How does a small protein hold on to a surface where exposed aromatic and aliphatic side chains lie among arginines and polar loops? It has to cover the greasy parts while offering partners to the polar groups it shields from water. That is the problem posed by our target, the Co2+/Mg2+ efflux protein ApaG from Bdellovibrionota.

The target sequence: MTYPFVSISNNFKIEIKTDFDFDQSNPLQYQYLFRYTILITNTGDVPAQLVSRKWNIKDGKGVVRYVEGPGVIGQTPYFEPGKSFEYQSFCPLPTMEGEMWGYFNMVDDRGQTFKIDTPVFRFQVPKEFIDIY

We start from an 85-residue minibinder that meets it with two helices and their connecting loop: NINKELYDEVWDVLMAQEGSYPEQMVYIKIAKVILESSFSAEEAAEIKAAIEAKDLEKLAELVIEYSDVDTDDLEEAFEKFLKER

Here is the predicted structure of the unmutated complex.
């Protein structure tokens, strides 16, 4: 199973996988570092460019924070029909679990904007590390 | 103390943004070096200003220059970031 979190939104498929970075985390400081990989595919017939994104990040205590800005990882990928773009980043959390969701703002060749919604994707420290903590 | 405050500020930058994997790794390694280091008040002030400016290249350079602990992992991450940006 490669990408357990999946959405289809406005003819774009968004596939996400997550894992826990044990080596880079600092549990004594309540700092848990999760990785996520996002694969975005234009499954429609209309080319479009990703121009910005907005994230909602909810920690295990229910506190929500927001991250937004131009592009993703400094890029504004252009999606011809059938093209994909994959990127990876970190999600730091002060808790052993949390969830994240949001959207990408897209623009087509006519200058019309639209959003593509991500699934809700989840982070959890694996059980084998919880027993060590 | 001042190391913990700087460490928390770097961690806050990580929590407020979504950067590329190489970029975020540099911030992570900076935070680790800061937590273990001893800085003068003047050095800490320069580091703090670089954090607030979100000037990752300057921040990495200052931490590498001023640190009294091993910075090999940070230097390796920084080289990868510079190569891949």
């Amino acid at each position: 199973m490669t990408y357990p979190f999946v959405s289809i939104s406005n003819n774009f498929k968004i596939e996400i996988k997550t894992d826990f970075d044990f080596d880079q985390s600092n549990p004594l400081q309540y700092q848990y570092l999760f990785r996520y990989t996002i694969l975005i595919t234009n499954t429609g017939d209309v080319p479009a460019q990703l121009v910005s994104r907005k994230w909602n990040i909810k920690d295990g205590k229910g506190v929500v924070r927001y991250v937004e800005g131009p592009g993703v990882i400094g890029q504004t990928p252009y999606f011809e029909p059938g093209k994909s773009f994959e990127y990876q980043s970190f999600c730091p959390l002060p808790t052993m679990e949390g969830e994240m969701w949001g959207y990408f703002n897209m623009v087509d060749d006519r200058g019309q904007t639209f959003k593509i919604d991500t699934p809700v994707f989840r982070f959890q420290v694996p059980k084998e590390f919880i027993d060590i903590y | 103390n001042i190391n913990k405050e700087l460490y928390d500020e770097v961690w806050d930058v990580l929590m407020a943004q979504e950067g590329s994997y190489p970029e975020q790794m540099v911030y992570i390694k900076i935070a680790k070096v800061i937590l273990e280091s001893s800085f003068s008040a003047e050095e800490a002030a320069e580091i703090k200003a670089a954090i607030e400016a979100k000037d990752l290249e300057k921040l990495a350079e200052l931490v590498i220059e001023y640190s009294d602990v091993d910075t090999d992992d940070l230097e390796e991450a920084f080289e990868k970031f510079l190569k891949e940006r």

All structures and binding effects here are computed, and only experiments could confirm them. Each mutant is compared with the working design, the best so far.

## Positions 7 and 19

The binder's Tyr7, in helix 1, hydrogen-bonds to target Asn26 and Gln31, and the backbone of its loop residue Gly19 to target Ser89. Is a mutant with glutamate in place of Tyr7 and isoleucine in place of Gly19 predicted to bind more strongly?

No, it appears far weaker, with no reliable pose. The new charge or a crowded loop could be responsible.

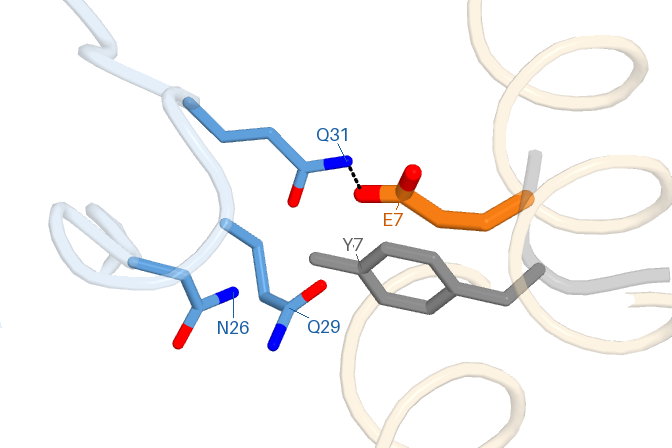
Glutamate in place of Tyr7 near target Asn26, Gln29 and Gln31, with the old side chain gray, the new orange and the target's residues blue. In every panel, a dashed line is a polar contact in that particular model; the text goes by what most predictions agree on, which may be fewer bonds.

## Positions 15 and 24

Binder Met15 lies against target Arg65 and Pro92; binder Gln24, in helix 2, against target Phe90. Should we adopt glutamate in place of Met15 and isoleucine in place of Gln24?

No; they seem to undermine predicted binding. Both positions keep their partners, but binder Tyr21 loses target Arg35 and Gln88. A carboxylate may also sit poorly against a nonpolar proline.

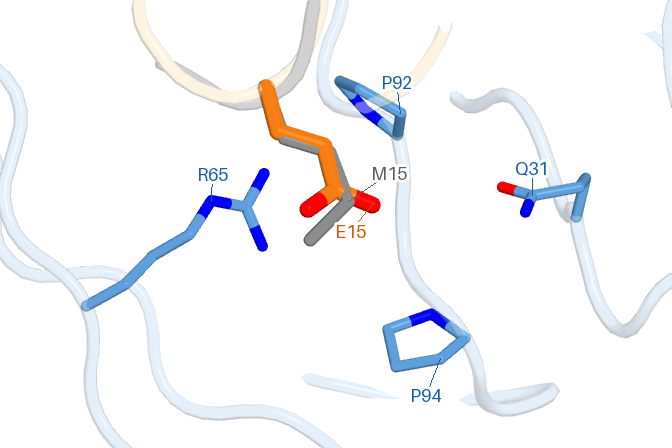
Glutamate in place of Met15, near target Arg65 and Pro92.

## Positions 20 and 28

Binder Ser20 grazes target Ile73, while binder Ile28 rests on target Gln24, Leu33 and Phe90. Would you anticipate weaker binding with glutamate in place of Ser20 and threonine in place of Ile28?

Yes, weaker binding is predicted, and the pose is uncertain. Small, polar threonine may cover that greasy patch poorly.

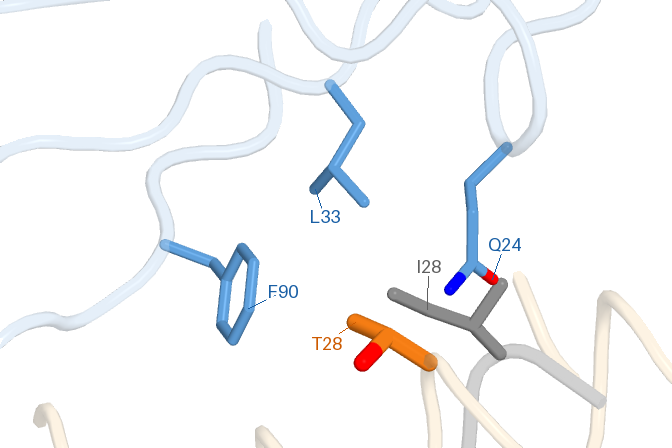
Threonine in place of Ile28, near target Gln24, Leu33 and Phe90.

## Positions 7 and 11

One turn from binder Tyr7 and its hydrogen bonds, Trp11 covers target Gln31, Leu33 and Pro92. Would leucine in place of Tyr7 and glutamine in place of Trp11 strengthen the grip?

No, predicted binding stays roughly where it was. Leucine skims target Gln31, and glutamine retains target Pro92. The binder shifts, its Asp12 pairing with target Arg65 and its Leu14 reaching target Pro92, perhaps compensating for the lost rings.

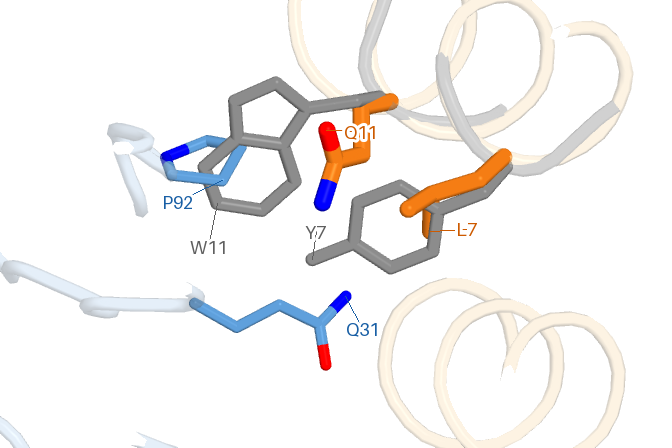
Glutamine in place of Trp11 and leucine in place of Tyr7 near target Gln31 and Pro92, with the old binder laid onto the new pose.

## Positions 4 and 24

Binder Lys4 hydrogen-bonds to target Gln29, and binder Gln24 touches target Phe90. With serine in place of Lys4 and tyrosine in place of Gln24, would binding suffer?

Yes, it is predicted to. Tyrosine adds a hydrogen bond to target Phe90's backbone and reaches Pro92, but serine finds no steady partner, and binder Trp11 and Glu18 lose some earlier packing. The losses may outweigh the gains.

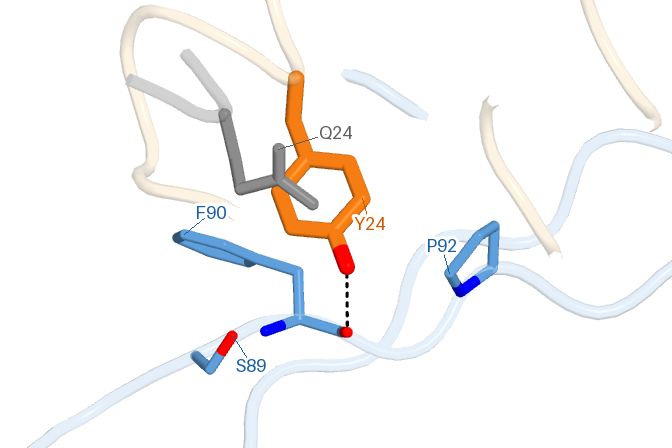
Tyrosine in place of binder Gln24, near target Ser89, Phe90 and Pro92.

## Positions 21 and 28

Binder Tyr21 and Ile28 both lean on target Phe90, the tyrosine also on target Arg35 and Gln88. Which way would glutamine in place of each move binding?

Steeply downward, by prediction, leaving no dependable pose. Two polar amides are probably poor company for an exposed phenyl ring.

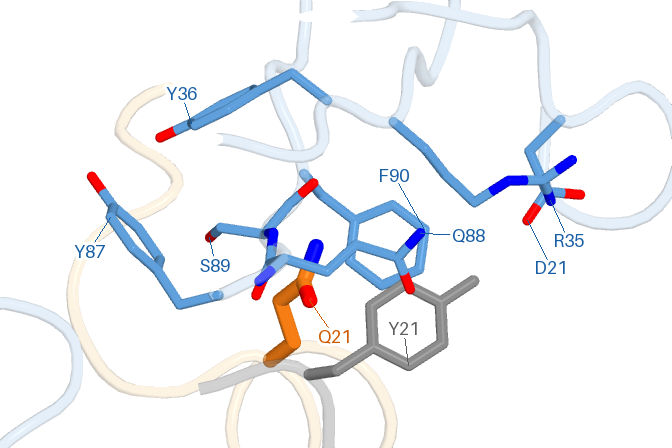
Glutamine in place of Tyr21 near target Arg35, Gln88 and Phe90, with the mutant laid onto the earlier pose.

## Positions 8 and 15

Binder Asp8 brushes target Gln31, and binder Met15 meets target Arg65 and Pro92. Are proline in place of Asp8 and arginine in place of Met15 predicted to tighten binding?

No, it appears weaker, although arginine gains a hydrogen bond to target Gln31. Proline, with no steady contact, may disturb helix 1, or the two arginines may repel.

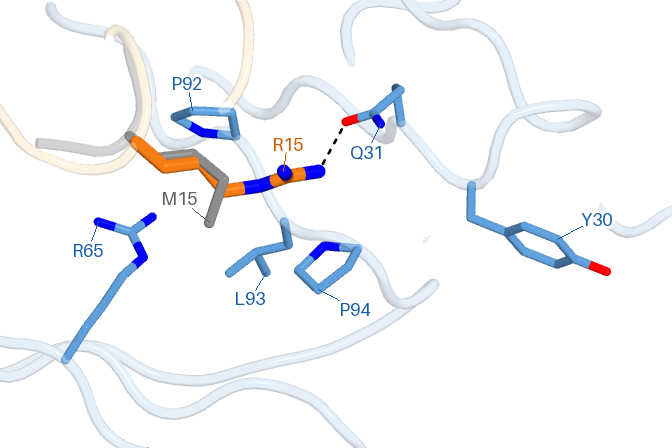
Arginine in place of Met15, near target Gln31, Arg65 and Pro92.

## Positions 17 and 18

Binder Gln17 hardly reaches target Val67, but neighboring Glu18 forms a salt bridge with target Arg53 and hydrogen bonds with target Tyr36, Trp55 and Tyr87. Should proline in place of Gln17 and alanine in place of Glu18 go forward?

No; predicted binding falls, and no clear pose emerges. Alanine cannot sustain that polar network, though proline may share the blame.

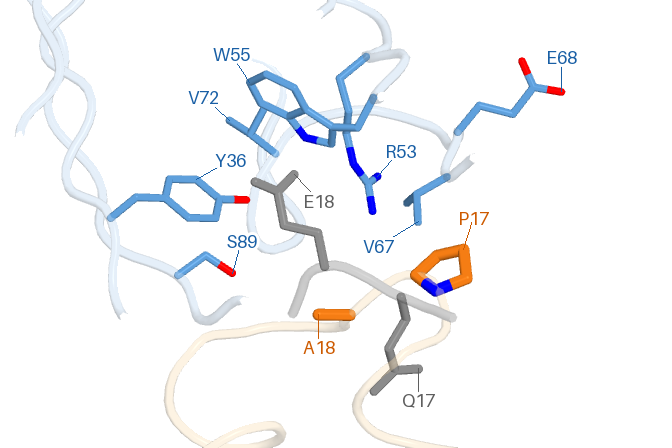
Alanine in place of Glu18 and proline in place of Gln17, near target Tyr36, Arg53, Trp55 and Val67.

## Positions 8 and 20

Binder Asp8 and Ser20 only graze target Gln31 and Ile73, respectively. Would you expect a loss from tyrosine in place of Asp8 and leucine in place of Ser20?

Yes, weaker binding is expected. Without a trustworthy pose, contacts cannot tell us why.

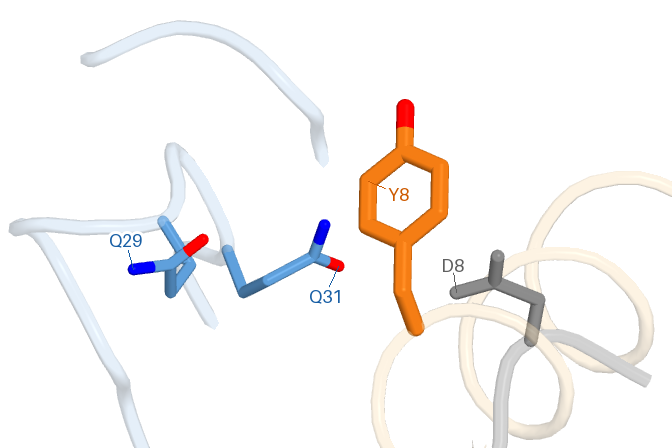
Tyrosine in place of Asp8, near target Gln29 and Gln31.

## Positions 7 and 28

Recall that binder Tyr7 bonds to target Asn26 and Gln31, and binder Ile28 covers target Leu33 and Phe90. Would asparagine in place of Tyr7 and methionine in place of Ile28 firm the hold?

No, computed binding is about the same. Asparagine still bonds to target Gln31, and methionine covers both nonpolar residues, so each plausibly preserves enough of the old chemistry.

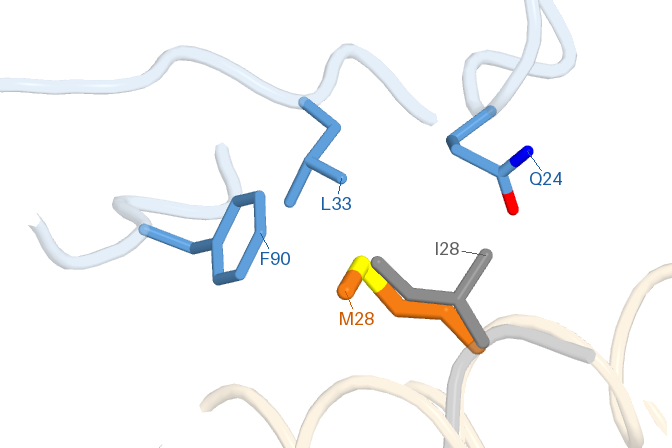
Methionine in place of Ile28, near target Gln24, Leu33 and Phe90.

## Positions 18 and 20

In the binder's loop, Glu18 pairs with target Arg53 and Ser20 skims target Ile73. Would binding suffer with phenylalanine in place of Glu18 and lysine in place of Ser20?

Yes, modelled binding suffers, and the pose becomes doubtful. Removing an acid and adding a base probably suits the target's arginine poorly.

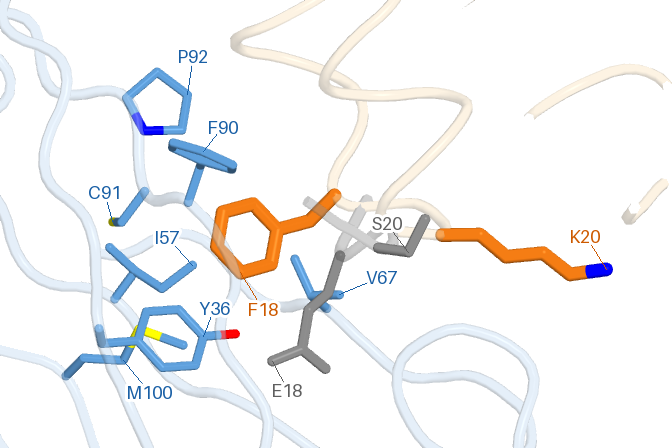
Phenylalanine in place of Glu18 and lysine in place of Ser20, with target Tyr36, Ile57, Phe90 and Pro92.

## Positions 11 and 21

Binder Trp11 spans target Gln31, Leu33 and Pro92; binder Tyr21 spans target Arg35, Gln88 and Phe90. Where would valine in place of Trp11 and leucine in place of Tyr21 take binding?

Upward, the prediction says, and this becomes the working design. Valine keeps target Pro92, and leucine keeps target Gln88 and Phe90. The binder shifts, bringing its Asp12 to target Arg65, its Leu14 to target Pro92 and its Met15 backbone to target Arg53. Smaller nonpolar groups may seat better, but those same new contacts brought no predicted gain in the mutant carrying glutamine at position 11.

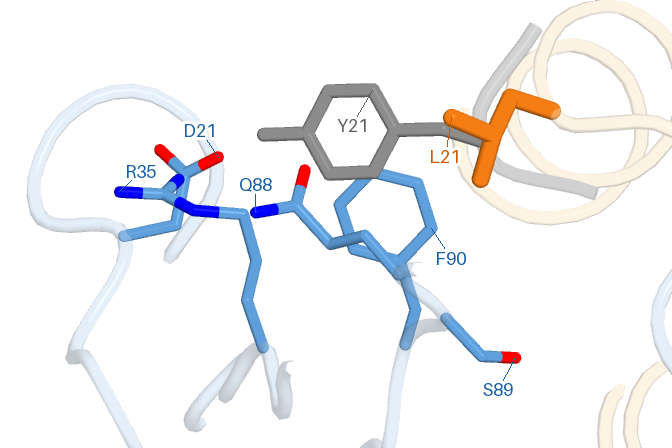
Leucine in place of Tyr21, near target Arg35, Gln88 and Phe90.

## Positions 14 and 24

Binder Leu14 now rests on target Pro92, and binder Gln24 hydrogen-bonds to target Ser89 and the Phe90 backbone. Is stronger binding predicted with phenylalanine in place of Leu14 and histidine in place of Gln24?

No, it appears far weaker, without a credible pose. The rigid rings may crowd the interface or miss glutamine's hydrogen bonds.

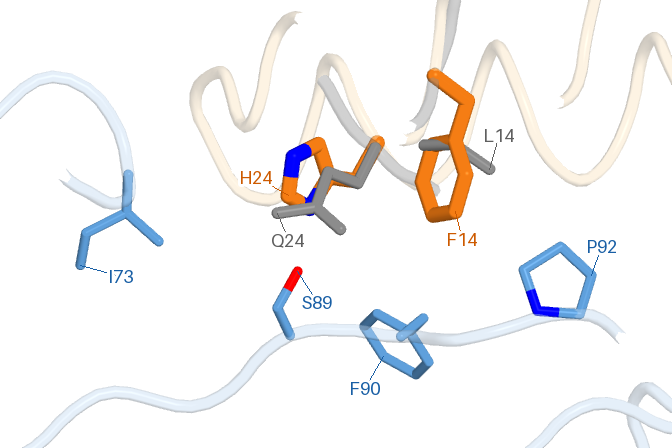
Histidine in place of binder Gln24 and phenylalanine in place of Leu14, near target Ser89, Phe90 and Pro92.

## Positions 14 and 35

Binder Leu14 touches target Pro92, and binder Leu35 target Gln31. Should we take methionine in place of each?

Yes; predicted binding improves, and both join the working design. Binder Met14 keeps the proline, Met35 only brushes target Gln29 and Gln31, and binder Met25 gains target Gln24. Flexible chains may ease the fit, though we cannot credit either substitution alone.

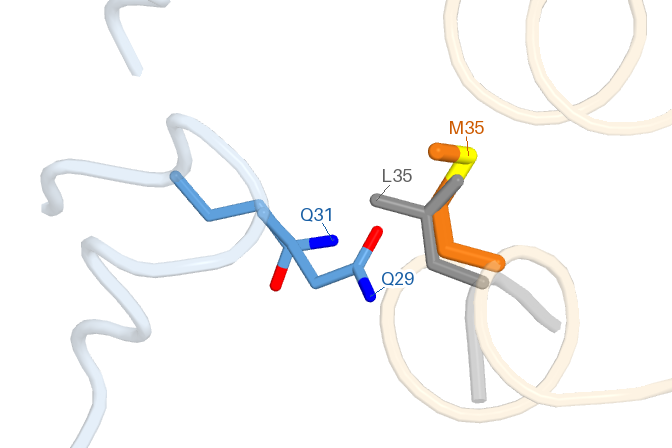
Methionine in place of Leu35, near target Gln29 and Gln31.

## Positions 12 and 19

Binder Asp12 forms a salt bridge with target Arg65, and binder Gly19 grazes target Ile73. Would you anticipate weaker binding with tyrosine in place of Asp12 and proline in place of Gly19?

No; better binding is predicted, and we carry both forward. Tyrosine trades the salt bridge for packing against target Val67, and binder Leu21 gains target Ser89. Proline scarcely meets target Ile73 and Gly74, but may steady the loop.

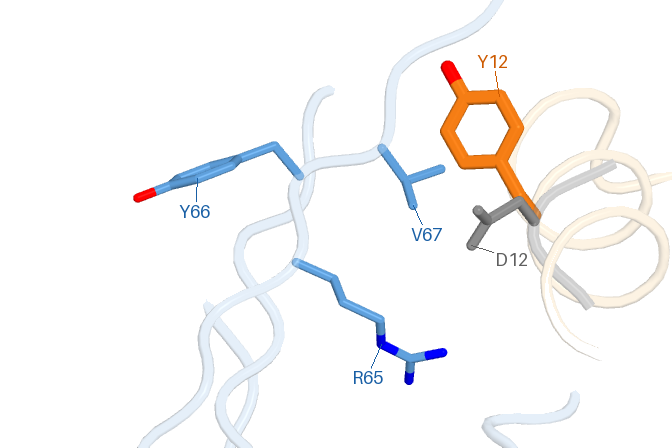
Tyrosine in place of Asp12, near target Arg65, Tyr66 and Val67.

## Positions 19 and 29

Binder Pro19 makes only those light contacts, while binder Lys29 hydrogen-bonds to target Gln24. Would asparagine in place of each strengthen the grip?

No, the modelled grip weakens. That hydrogen bond disappears, and binder Glu18 and Leu21 lose packing. Position 19 keeps its contacts, so any cost there may lie in a looser loop.

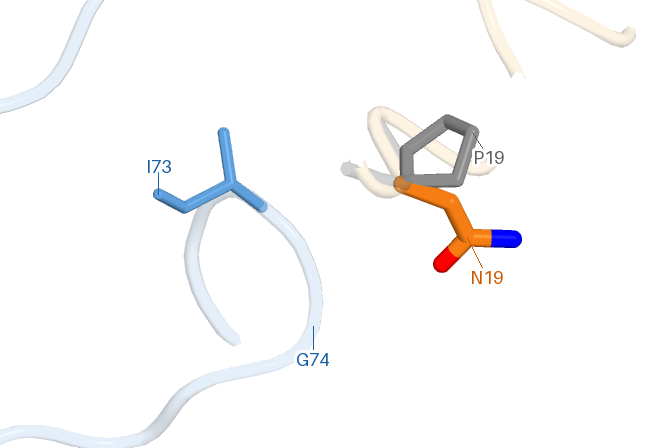
Asparagine in place of Pro19, near target Ile73 and Gly74.

## Positions 16 and 28

Binder Ala16 bonds through its backbone to target Arg53, and binder Ile28 covers target Leu33 and Phe90. Would glycine in place of Ala16 and valine in place of Ile28 hurt binding?

Yes, the predicted loss is large. Those contacts survive, and binder Tyr12's loss of target Val67 hardly explains so much. Glycine may loosen helix 1, or valine may pack less fully.

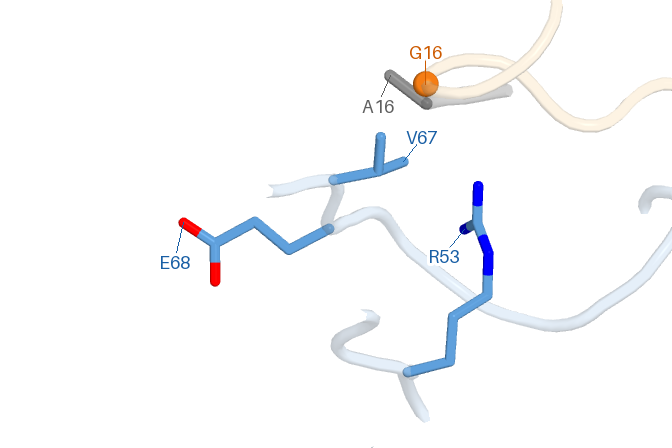
Glycine in place of Ala16, near target Arg53, Val67 and Glu68.

## Positions 16 and 25

Binder Ala16 has that backbone bond, and binder Met25 lies on target Gln24 and Phe90. In what direction would aspartate in place of Ala16 and glutamate in place of Met25 move binding?

Sharply downward, as computed. The backbone bond persists and glutamate gains a salt bridge with target Arg35, but binder Tyr12, Met15 and Leu21 lose packing. Stripping water from two carboxylates may cost more than the bridge repays.

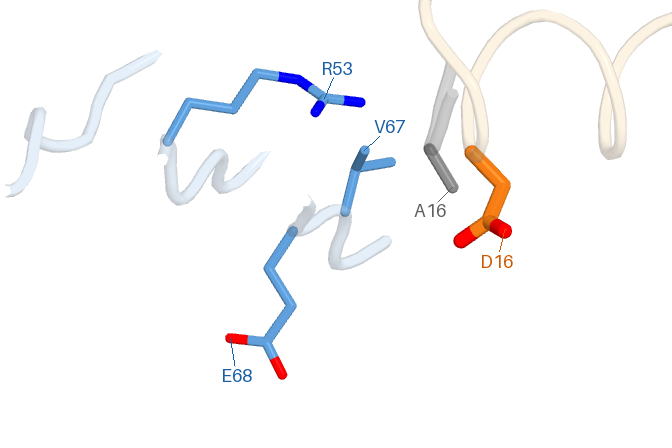
Aspartate in place of Ala16, near target Arg53, Val67 and Glu68.

## What does this target want?

The best design, predicted to bind far better than the start, carries Val11, Tyr12, Met14, Pro19, Leu21 and Met35: NINKELYDEVVYVMMAQEPSLPEQMVYIKIAKVIMESSFSAEEAAEIKAAIEAKDLEKLAELVIEYSDVDTDDLEEAFEKFLKER

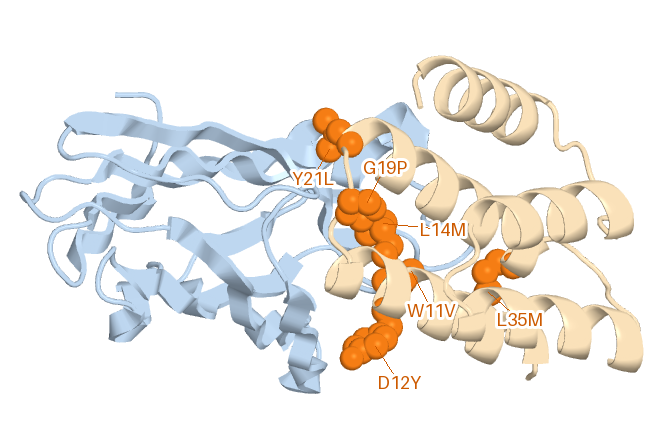
The final complex, with the target pale blue, the binder pale orange and side chains that differ from the start as orange spheres.

The predictions favor two nonpolar faces flanking an acidic loop residue. From helix 1, binder Val11, Met14 and Met15 gather on target Pro92, while binder Tyr12 covers target Val67. From helix 2, binder Leu21, Met25 and Ile28 surround target Phe90, with methionine apparently tolerated at 28. Between them, binder Glu18 pairs with target Arg53 and hydrogen-bonds to target Tyr36 and Ser89, perhaps steadied by the adjacent proline. They also favor keeping the binder's Ala16, its Gln24 amide for target Ser89 and the Phe90 backbone, and its Lys29 and Lys32 for target Gln24.

They disfavor losing the acid at 18, charges at 15, 16 or 25, polar or shorter side chains at 28, and rings at 14 or 24. Because the substitutions come in pairs, each of these preferences remains an inference.